# Nanobody contacts on a bacterial DUF2267 domain

A helix-borne histidine, able both to hydrogen-bond and to offer a flat ring for packing, marked the binding site on the target, a bacterial DUF2267 domain-containing protein. All complexes were predicted and all binding effects computed from them; nothing was measured.

Target sequence: MSMTGLDVFDSTIQKTNTWLKEIREALHLDDHVGNSPHPEETARRYAYHVLRAVLHQLRDRLTVEEAAQFAAQLPLLVRGIFFEGWDPTDKPLRLRHEEDFLMPIQEELHQIGLTISPQQAARVVFEVLNRHISAGEIADVRAMLPKAIRHLWPEPSAQTA

Starting nanobody sequence: QVQLQESGGGLVQAGGSLRLSCAASGSISSINGMGWYRQAPGKQRELLASINSDGKTAYADSVKDRFTISRDNAKNTVYLQINSLKPEDTAVYYCNSWRRIGTSQYEVYWGQGTQVTVSS

Co-folded model of the target and the binder:
Amino acid sequence: MSMTGLDVFDSTIQKTNTWLKEIREALHLDDHVGNSPHPEETARRYAYHVLRAVLHQLRDRLTVEEAAQFAAQLPLLVRGIFFEGWDPTDKPLRLRHEEDFLMPIQEELHQIGLTISPQQAARVVFEVLNRHISAGEIADVRAMLPKAIRHLWPEPSAQTA
Amino acid sequence: QVQLQESGGGLVQAGGSLRLSCAASGSISSINGMGWYRQAPGKQRELLASINSDGKTAYADSVKDRFTISRDNAKNTVYLQINSLKPEDTAVYYCNSWRRIGTSQYEVYWGQGTQVTVSS
């Protein structure tokens, strides 16, 4: 599957598509495409916006050093999404309530016509992060969040039965 | 400093309609949007419809064909028209409003809720 002729570009595209597929499946985004003439494309676009919205709220609660450390474990293209439009001035945000985290997500998704629970959107993206980022880094980042926001992020399953 | 008062709930037969109202008072000129949610016992709160200050509306797919949100600016009231009601629409319906007070920072206000019960 060489779309670009350069392995590093193909690899980050493939990894990013994997994350989007996991989000799409966990949130059942195919049920939300309505009568779209391009339902596959619409569901993938929804998954992209869910990922972007949640990552940006997470990013804005990290210091510059913490954001750089966390982003180093993201696929290259996902890292680009994570940093898109970032203004590190006045970060981390001192917004400690769950609604402070969820309302920007809700508003952004509504602009594209996707009306799903922002709480569920956040939890799904966090579970995707748990599967792809080292447990130590996840634990460090979770510890930095206010308790009300940390609650949205399930602990990684460190143990299998 | 925004107060929301919901009304219009009640008992209705399947196939019927209700019009829910949410009257806003207080510092309402700075509201960025208002929305309607519902919560059935044991379930998560579900976003149904929203209307932003510029009049743009959005709907959950589950209710898109049956529910309509509208706003009467003269009365500072947002309505949810809920048609073709089914027993599964039985829930407490909540109005909320939000005001942006900074980058990614919102104040959110909730009403007390109004019960809608749909009998078959």

Numbering is sequential along each chain rather than by an antibody scheme, and all mutations belong to the binder. Initially, binder S50 in CDR2 hydrogen-bonded to that histidine, target H110. In CDR3, W98, Y106 and V108 surrounded target M103, and S104 bonded to target Q57. Each design was made from and compared with the running best, at first the starting nanobody.

## CDR2 and the CDR3 hydrophobic patch

Design 1 introduced K56R and A58Y in CDR2, and predicted affinity was lower. K56 had made no lasting contact, and A58 only grazed target T115. The larger side chains could not be assessed because the complex was not reliably modelled.

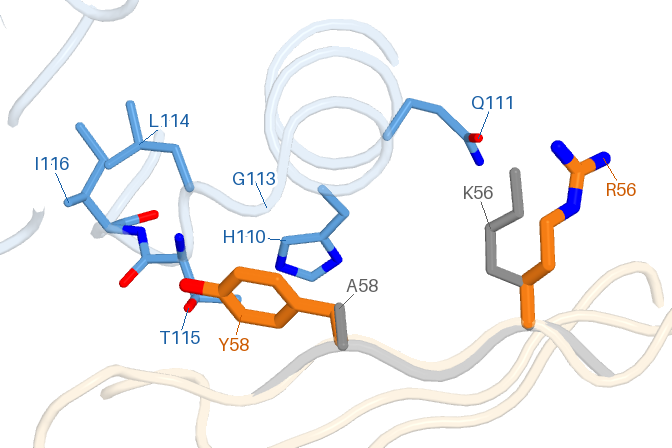
A58Y and K56R on the earlier pose near target H110 and T115, with old side chains gray, new ones orange and target residues blue. In every panel, a dashed line is a polar contact in that particular model; the text follows the consensus of the predictions, so the two can differ.

Design 2, with Y59F, W98F and V108N, was disfavored by the calculation. Y59 had been marginal, but W98 lay against target M103 and V108 against E99 and M103. The new pose was uncertain, although a smaller ring and a polar amide would plausibly cover methionine less well.

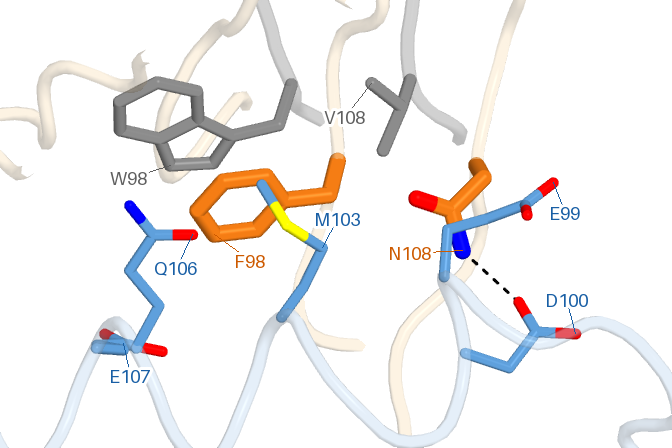
W98F and V108N near target E99, M103 and E107.

Design 3 combined K56R and A58Y with Q105T and V108L, and was predicted to boost binding greatly. R56 gained a hydrogen bond to the target backbone at H110, and Y58 spread across H110, T115, I116 and S117. Where Q105 had only brushed target L95, T105 rested on L93 and L95, while L108 kept the valine's partners. Since the CDR2 pair had not helped in design 1, its value seemed to depend on the CDR3 mutations. This became the running best.

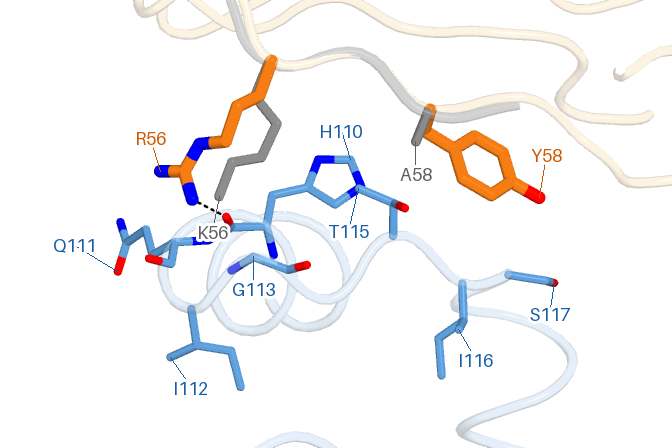
A58Y and K56R near target H110, T115, I116 and S117, with the old binder laid onto the new pose.

Design 4 applied the reversions R56K and Y58A, and predicted affinity was far lower. Lysine still bonded to the target backbone, but alanine reached only T115, suggesting that lost ring coverage mattered. The CDR3 pair alone thus did not account for design 3.

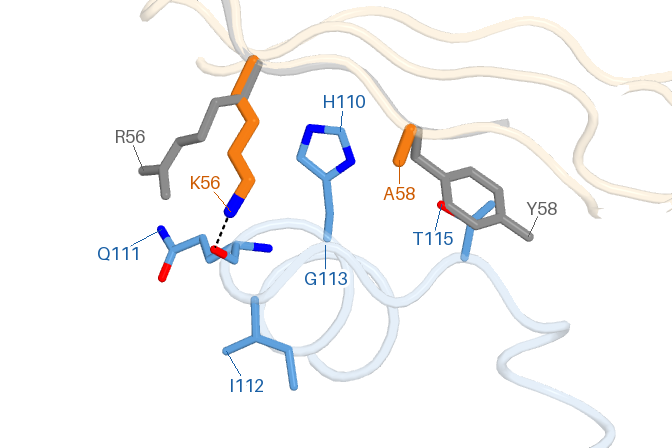
Y58A and R56K near target H110, Q111 and T115, with the old binder laid onto the new pose.

## The CDR3 tip and the T115 loop

With T103S, S104T and Y106F in design 5, predicted binding was improved. T104 kept the backbone hydrogen bond to target Q57 and added both a hydrogen bond and packing with D60, consistent with threonine's pairing of a hydroxyl and a methyl. F106 retained the tyrosine's contacts with target M103, P104 and E107, and binder position 103 stayed off the target. All three were carried forward.

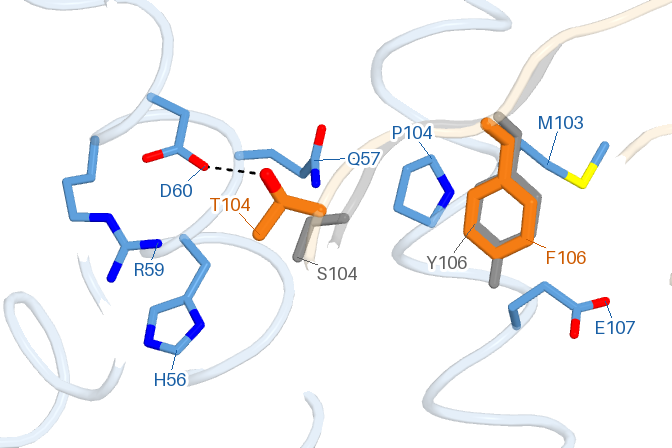
S104T and Y106F near target Q57, D60, M103, P104 and E107.

Design 6, carrying Y58N and T104N, was strongly disfavored by the calculation. N58 touched target T115 and bonded to the I116 backbone, but no longer covered I116 and S117. N104 lost the bonds to Q57 and D60, and binder T105 left the target leucines. New framework contacts, including a salt bridge from binder R45 to target E99, evidently did not compensate.

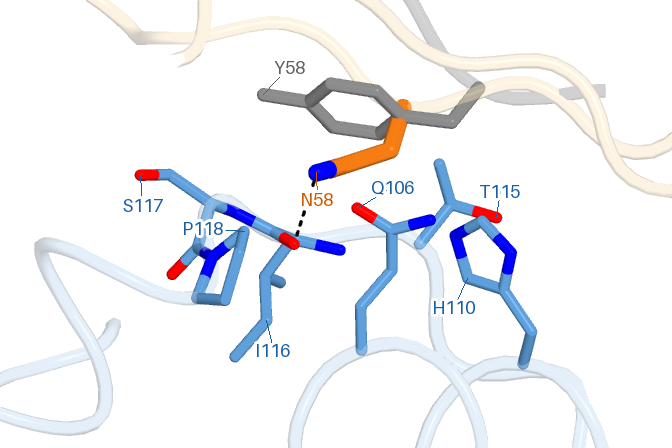
Y58N near target T115, I116 and S117.

Design 7 brought R56Y, Y58R, T105P and L108Q, and was predicted to weaken binding sharply. The replaced residues had engaged target H110 and Q111, the T115 loop, the leucine pair and M103, respectively. No trustworthy complex emerged, so the effect could not be apportioned.

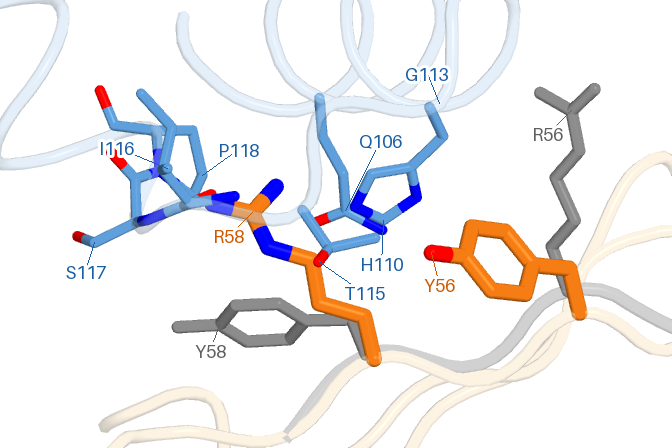
Y58R and R56Y on the earlier pose near target H110, T115 and I116.

For design 8, with R56N, T57I, T104S and E107D, predicted binding was reduced. The shorter N56 kept a bond to the target H110 backbone but lost arginine's packing and its reach to Q111. S104 preserved its hydrogen bonds without packing against D60. Binder positions 57 and 107 made little or no contact, although binder N52 lost its bond to target E107.

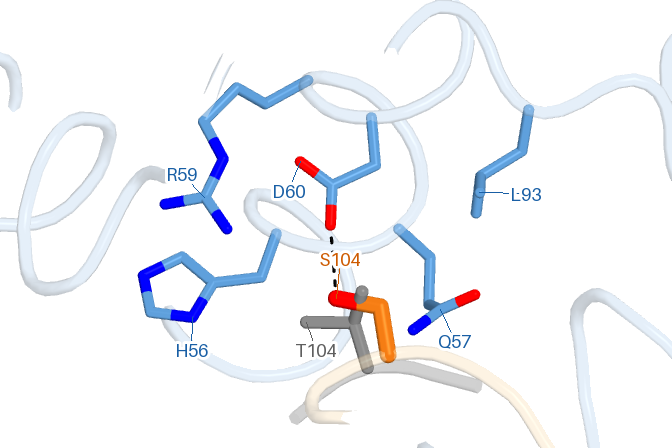
T104S near target Q57 and D60.

## Peripheral loop positions and the central aromatics

Design 9 introduced I31L in CDR1 and S53N in CDR2, and predicted affinity was higher. Neither position contacted the target consistently before or after, and binder T104 lost its packing against target D60, so the contacts did not explain the gain. It became the running best.

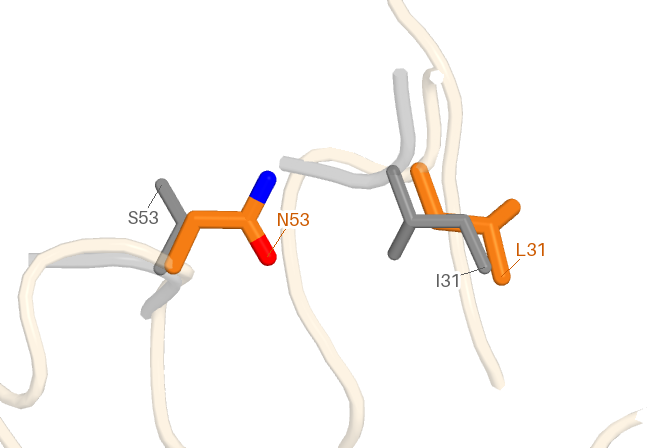
I31L and S53N, with no target residue close enough to draw.

Design 10, pairing I28V in CDR1 with E107D in CDR3, was predicted to diminish binding greatly. Both positions lay off the interface. Binder L108 gained contact with target D100, while N52 lost its bond to target E107, perhaps an indirect effect of altered loop shape.

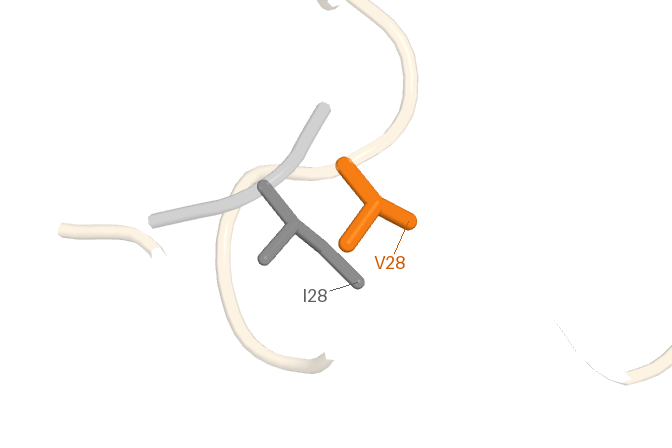
I28V, with no target residue close enough to draw.

Design 11 made N52Y, R56Y, W98K and F106K, and predicted affinity fell steeply. N52 and R56 had engaged target H110, and W98 and F106 had covered M103 and E107. Lysines might seem suited to that glutamate, but they removed broad ring surfaces. This reading remained tentative because the complex could not be placed reliably.

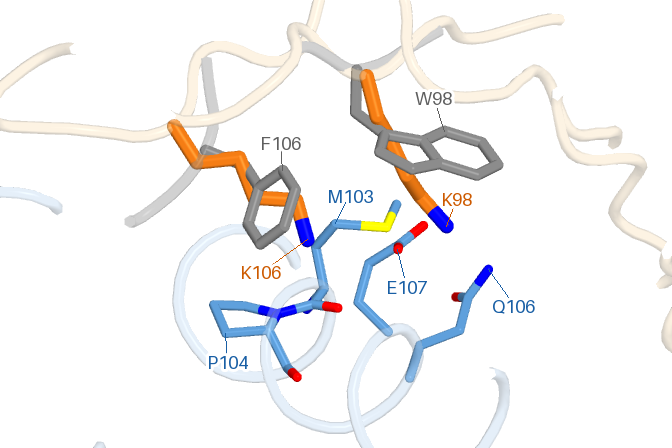
F106K and W98K on the earlier pose near target M103, P104 and E107.

Design 12, with I28V, G102S and E107D, was disfavored by the calculation. None of these positions made a persistent contact. Binder T104 and L108 gained packing against target D60 and D100, respectively, leaving the decline unexplained.

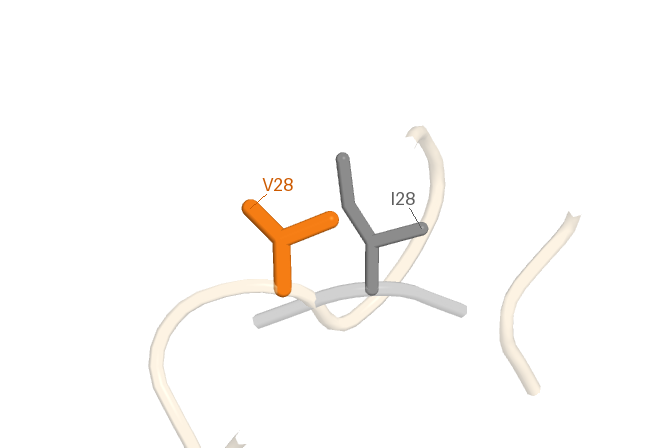
I28V, shown without target residues because none is nearby.

Design 13 coupled I101L with E107D, and predicted binding was reduced. Both CDR3 positions stayed clear of the target. Binder Y58 gained contact with target H110, but N52 lost H110 and E107, and L47 lost P118. Binder E107D had accompanied several declines, though never in isolation.

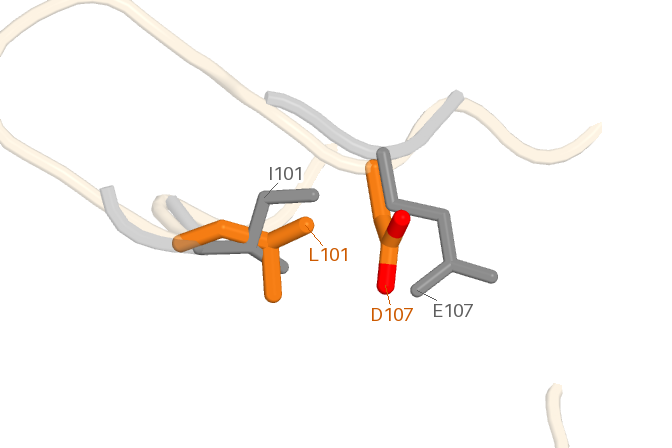
I101L and E107D, with no target residue close enough to draw.

## Contacts from the leucine pair to H110

Design 14, comprising Y58N, W98K, T104N and T105V, was predicted to weaken binding severely. It replaced the rings over target I116 and M103, the threonine bonded to Q57 and D60, and the threonine on L93 and L95. The resulting pose was too uncertain to show which contacts survived.

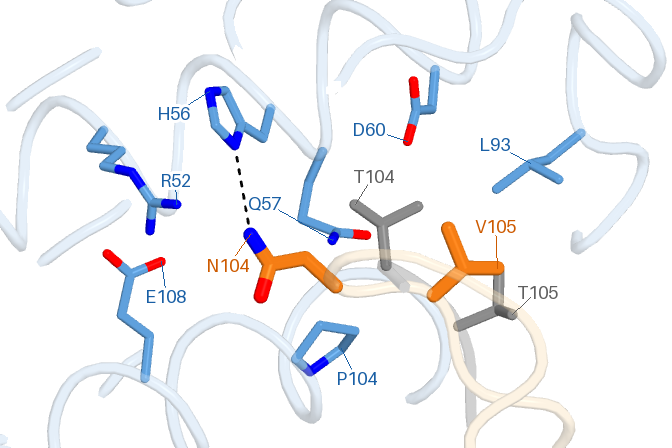
T104N and T105V near target Q57, D60 and L93.

With D54E, T105I and F106Y, design 15 had lower predicted affinity. The longer E54 gave up aspartate's hydrogen bond to target H110 and only skimmed Q111, while binder N52 lost H110 and E107. I105 touched target L93 but not L95, so greater hydrophobicity brought no wider coverage. Y106 kept the phenylalanine's contacts.

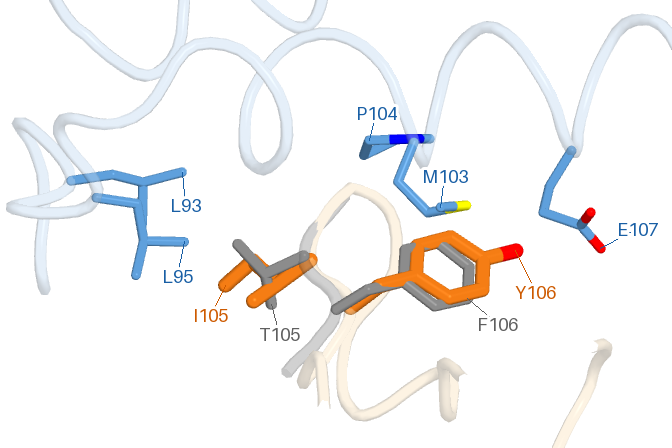
F106Y and T105I near target L93, L95, M103 and P104.

Design 16 joined I28V with T57P and was favored by the calculation. Position 28 remained off the target, and P57 gave up threonine's faint contact with target T115. Proline may have stiffened CDR2 between R56 and Y58, but the contacts offered no explanation. Both mutations entered the running best.

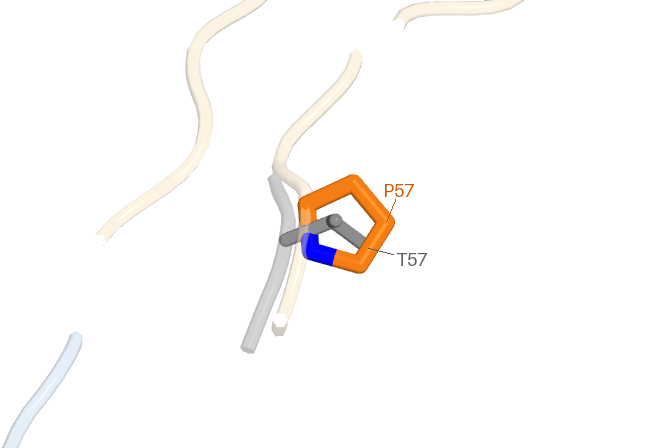
T57P, with no target residue close enough to draw.

Design 17, with S50V and F106L, was predicted to diminish binding. Valine replaced serine's hydrogen bond to target Q106 with simple packing. L106 kept target M103 and P104 but not E107, which also lost its bonds from binder N52 and W98. New contacts, including a salt bridge from binder R100 to that glutamate, apparently fell short of offsetting this.

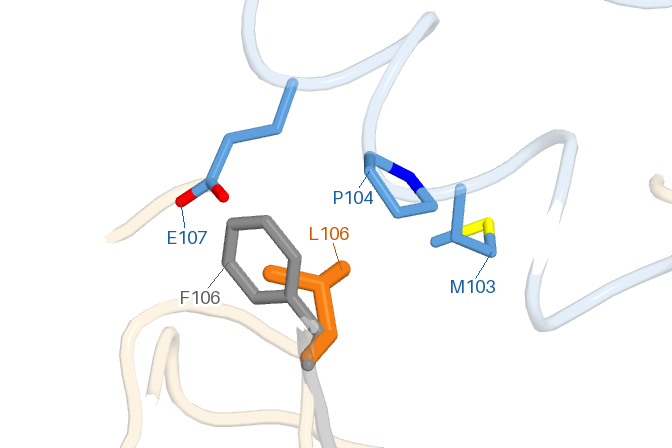
F106L near target M103, P104 and E107.

Design 18 made W98V and T105A, and predicted binding was reduced. Valine still touched target M103 and E107 but could not supply the indole's hydrogen bond, and alanine no longer reached L93 or L95. The pose shifted: binder N32 and G33 engaged target E107, while N52 and D54 lost their bonds to H110.

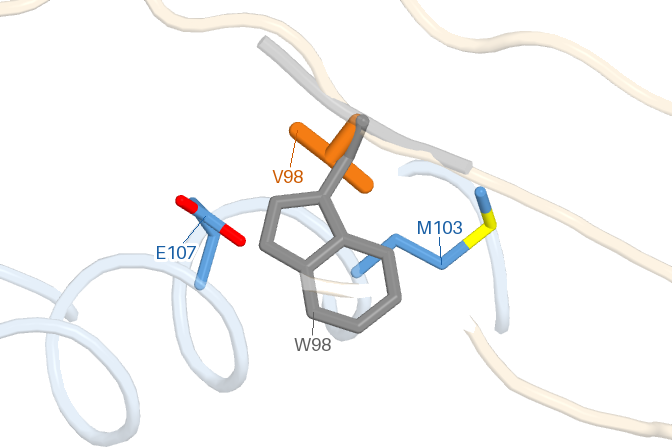
W98V near target M103 and E107, with the old binder laid onto the new pose.

## The complete interface

Design 16 was the overall best, with a confidently modelled interface and far higher predicted affinity than the start. It carried I28V, I31L, S53N, K56R, T57P, A58Y, T103S, S104T, Q105T, Y106F and V108L.

Final nanobody sequence: QVQLQESGGGLVQAGGSLRLSCAASGSVSSLNGMGWYRQAPGKQRELLASINNDGRPYYADSVKDRFTISRDNAKNTVYLQINSLKPEDTAVYYCNSWRRIGSTTFELYWGQGTQVTVSS

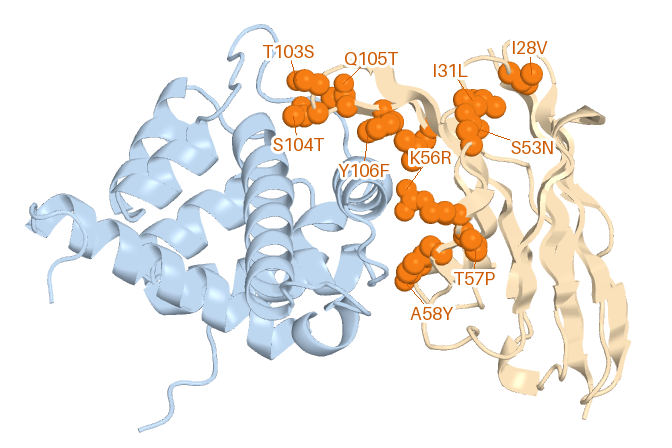
The final complex, with the target pale blue, the binder pale orange and side chains differing from the start as orange spheres.

The predictions favored large nonpolar side chains around target M103: binder W98, F106 and L108, with W98 also bonding to target E107. At target H110 they favored a polar network of short N52 and D54 with long R56, flanked by S50 bonding to target Q106 and the Y58 ring on T115 and I116. The CDR3 tip suited threonines, T104 for target Q57 and D60 and T105 for L93 and L95. Framework Y37 and W110 against target E99, and L47 against P118, completed the surface.

Because mutations came in groups, these preferences are inferences. The calculations argued against shrinking or charging binder positions 58, 98 and 106, placing amides at 104 or 108, lengthening D54, and shortening the binder's own E107. Above all, they favored engaging the H110 region with CDR2 and the methionine and leucine patches with CDR3 at the same time.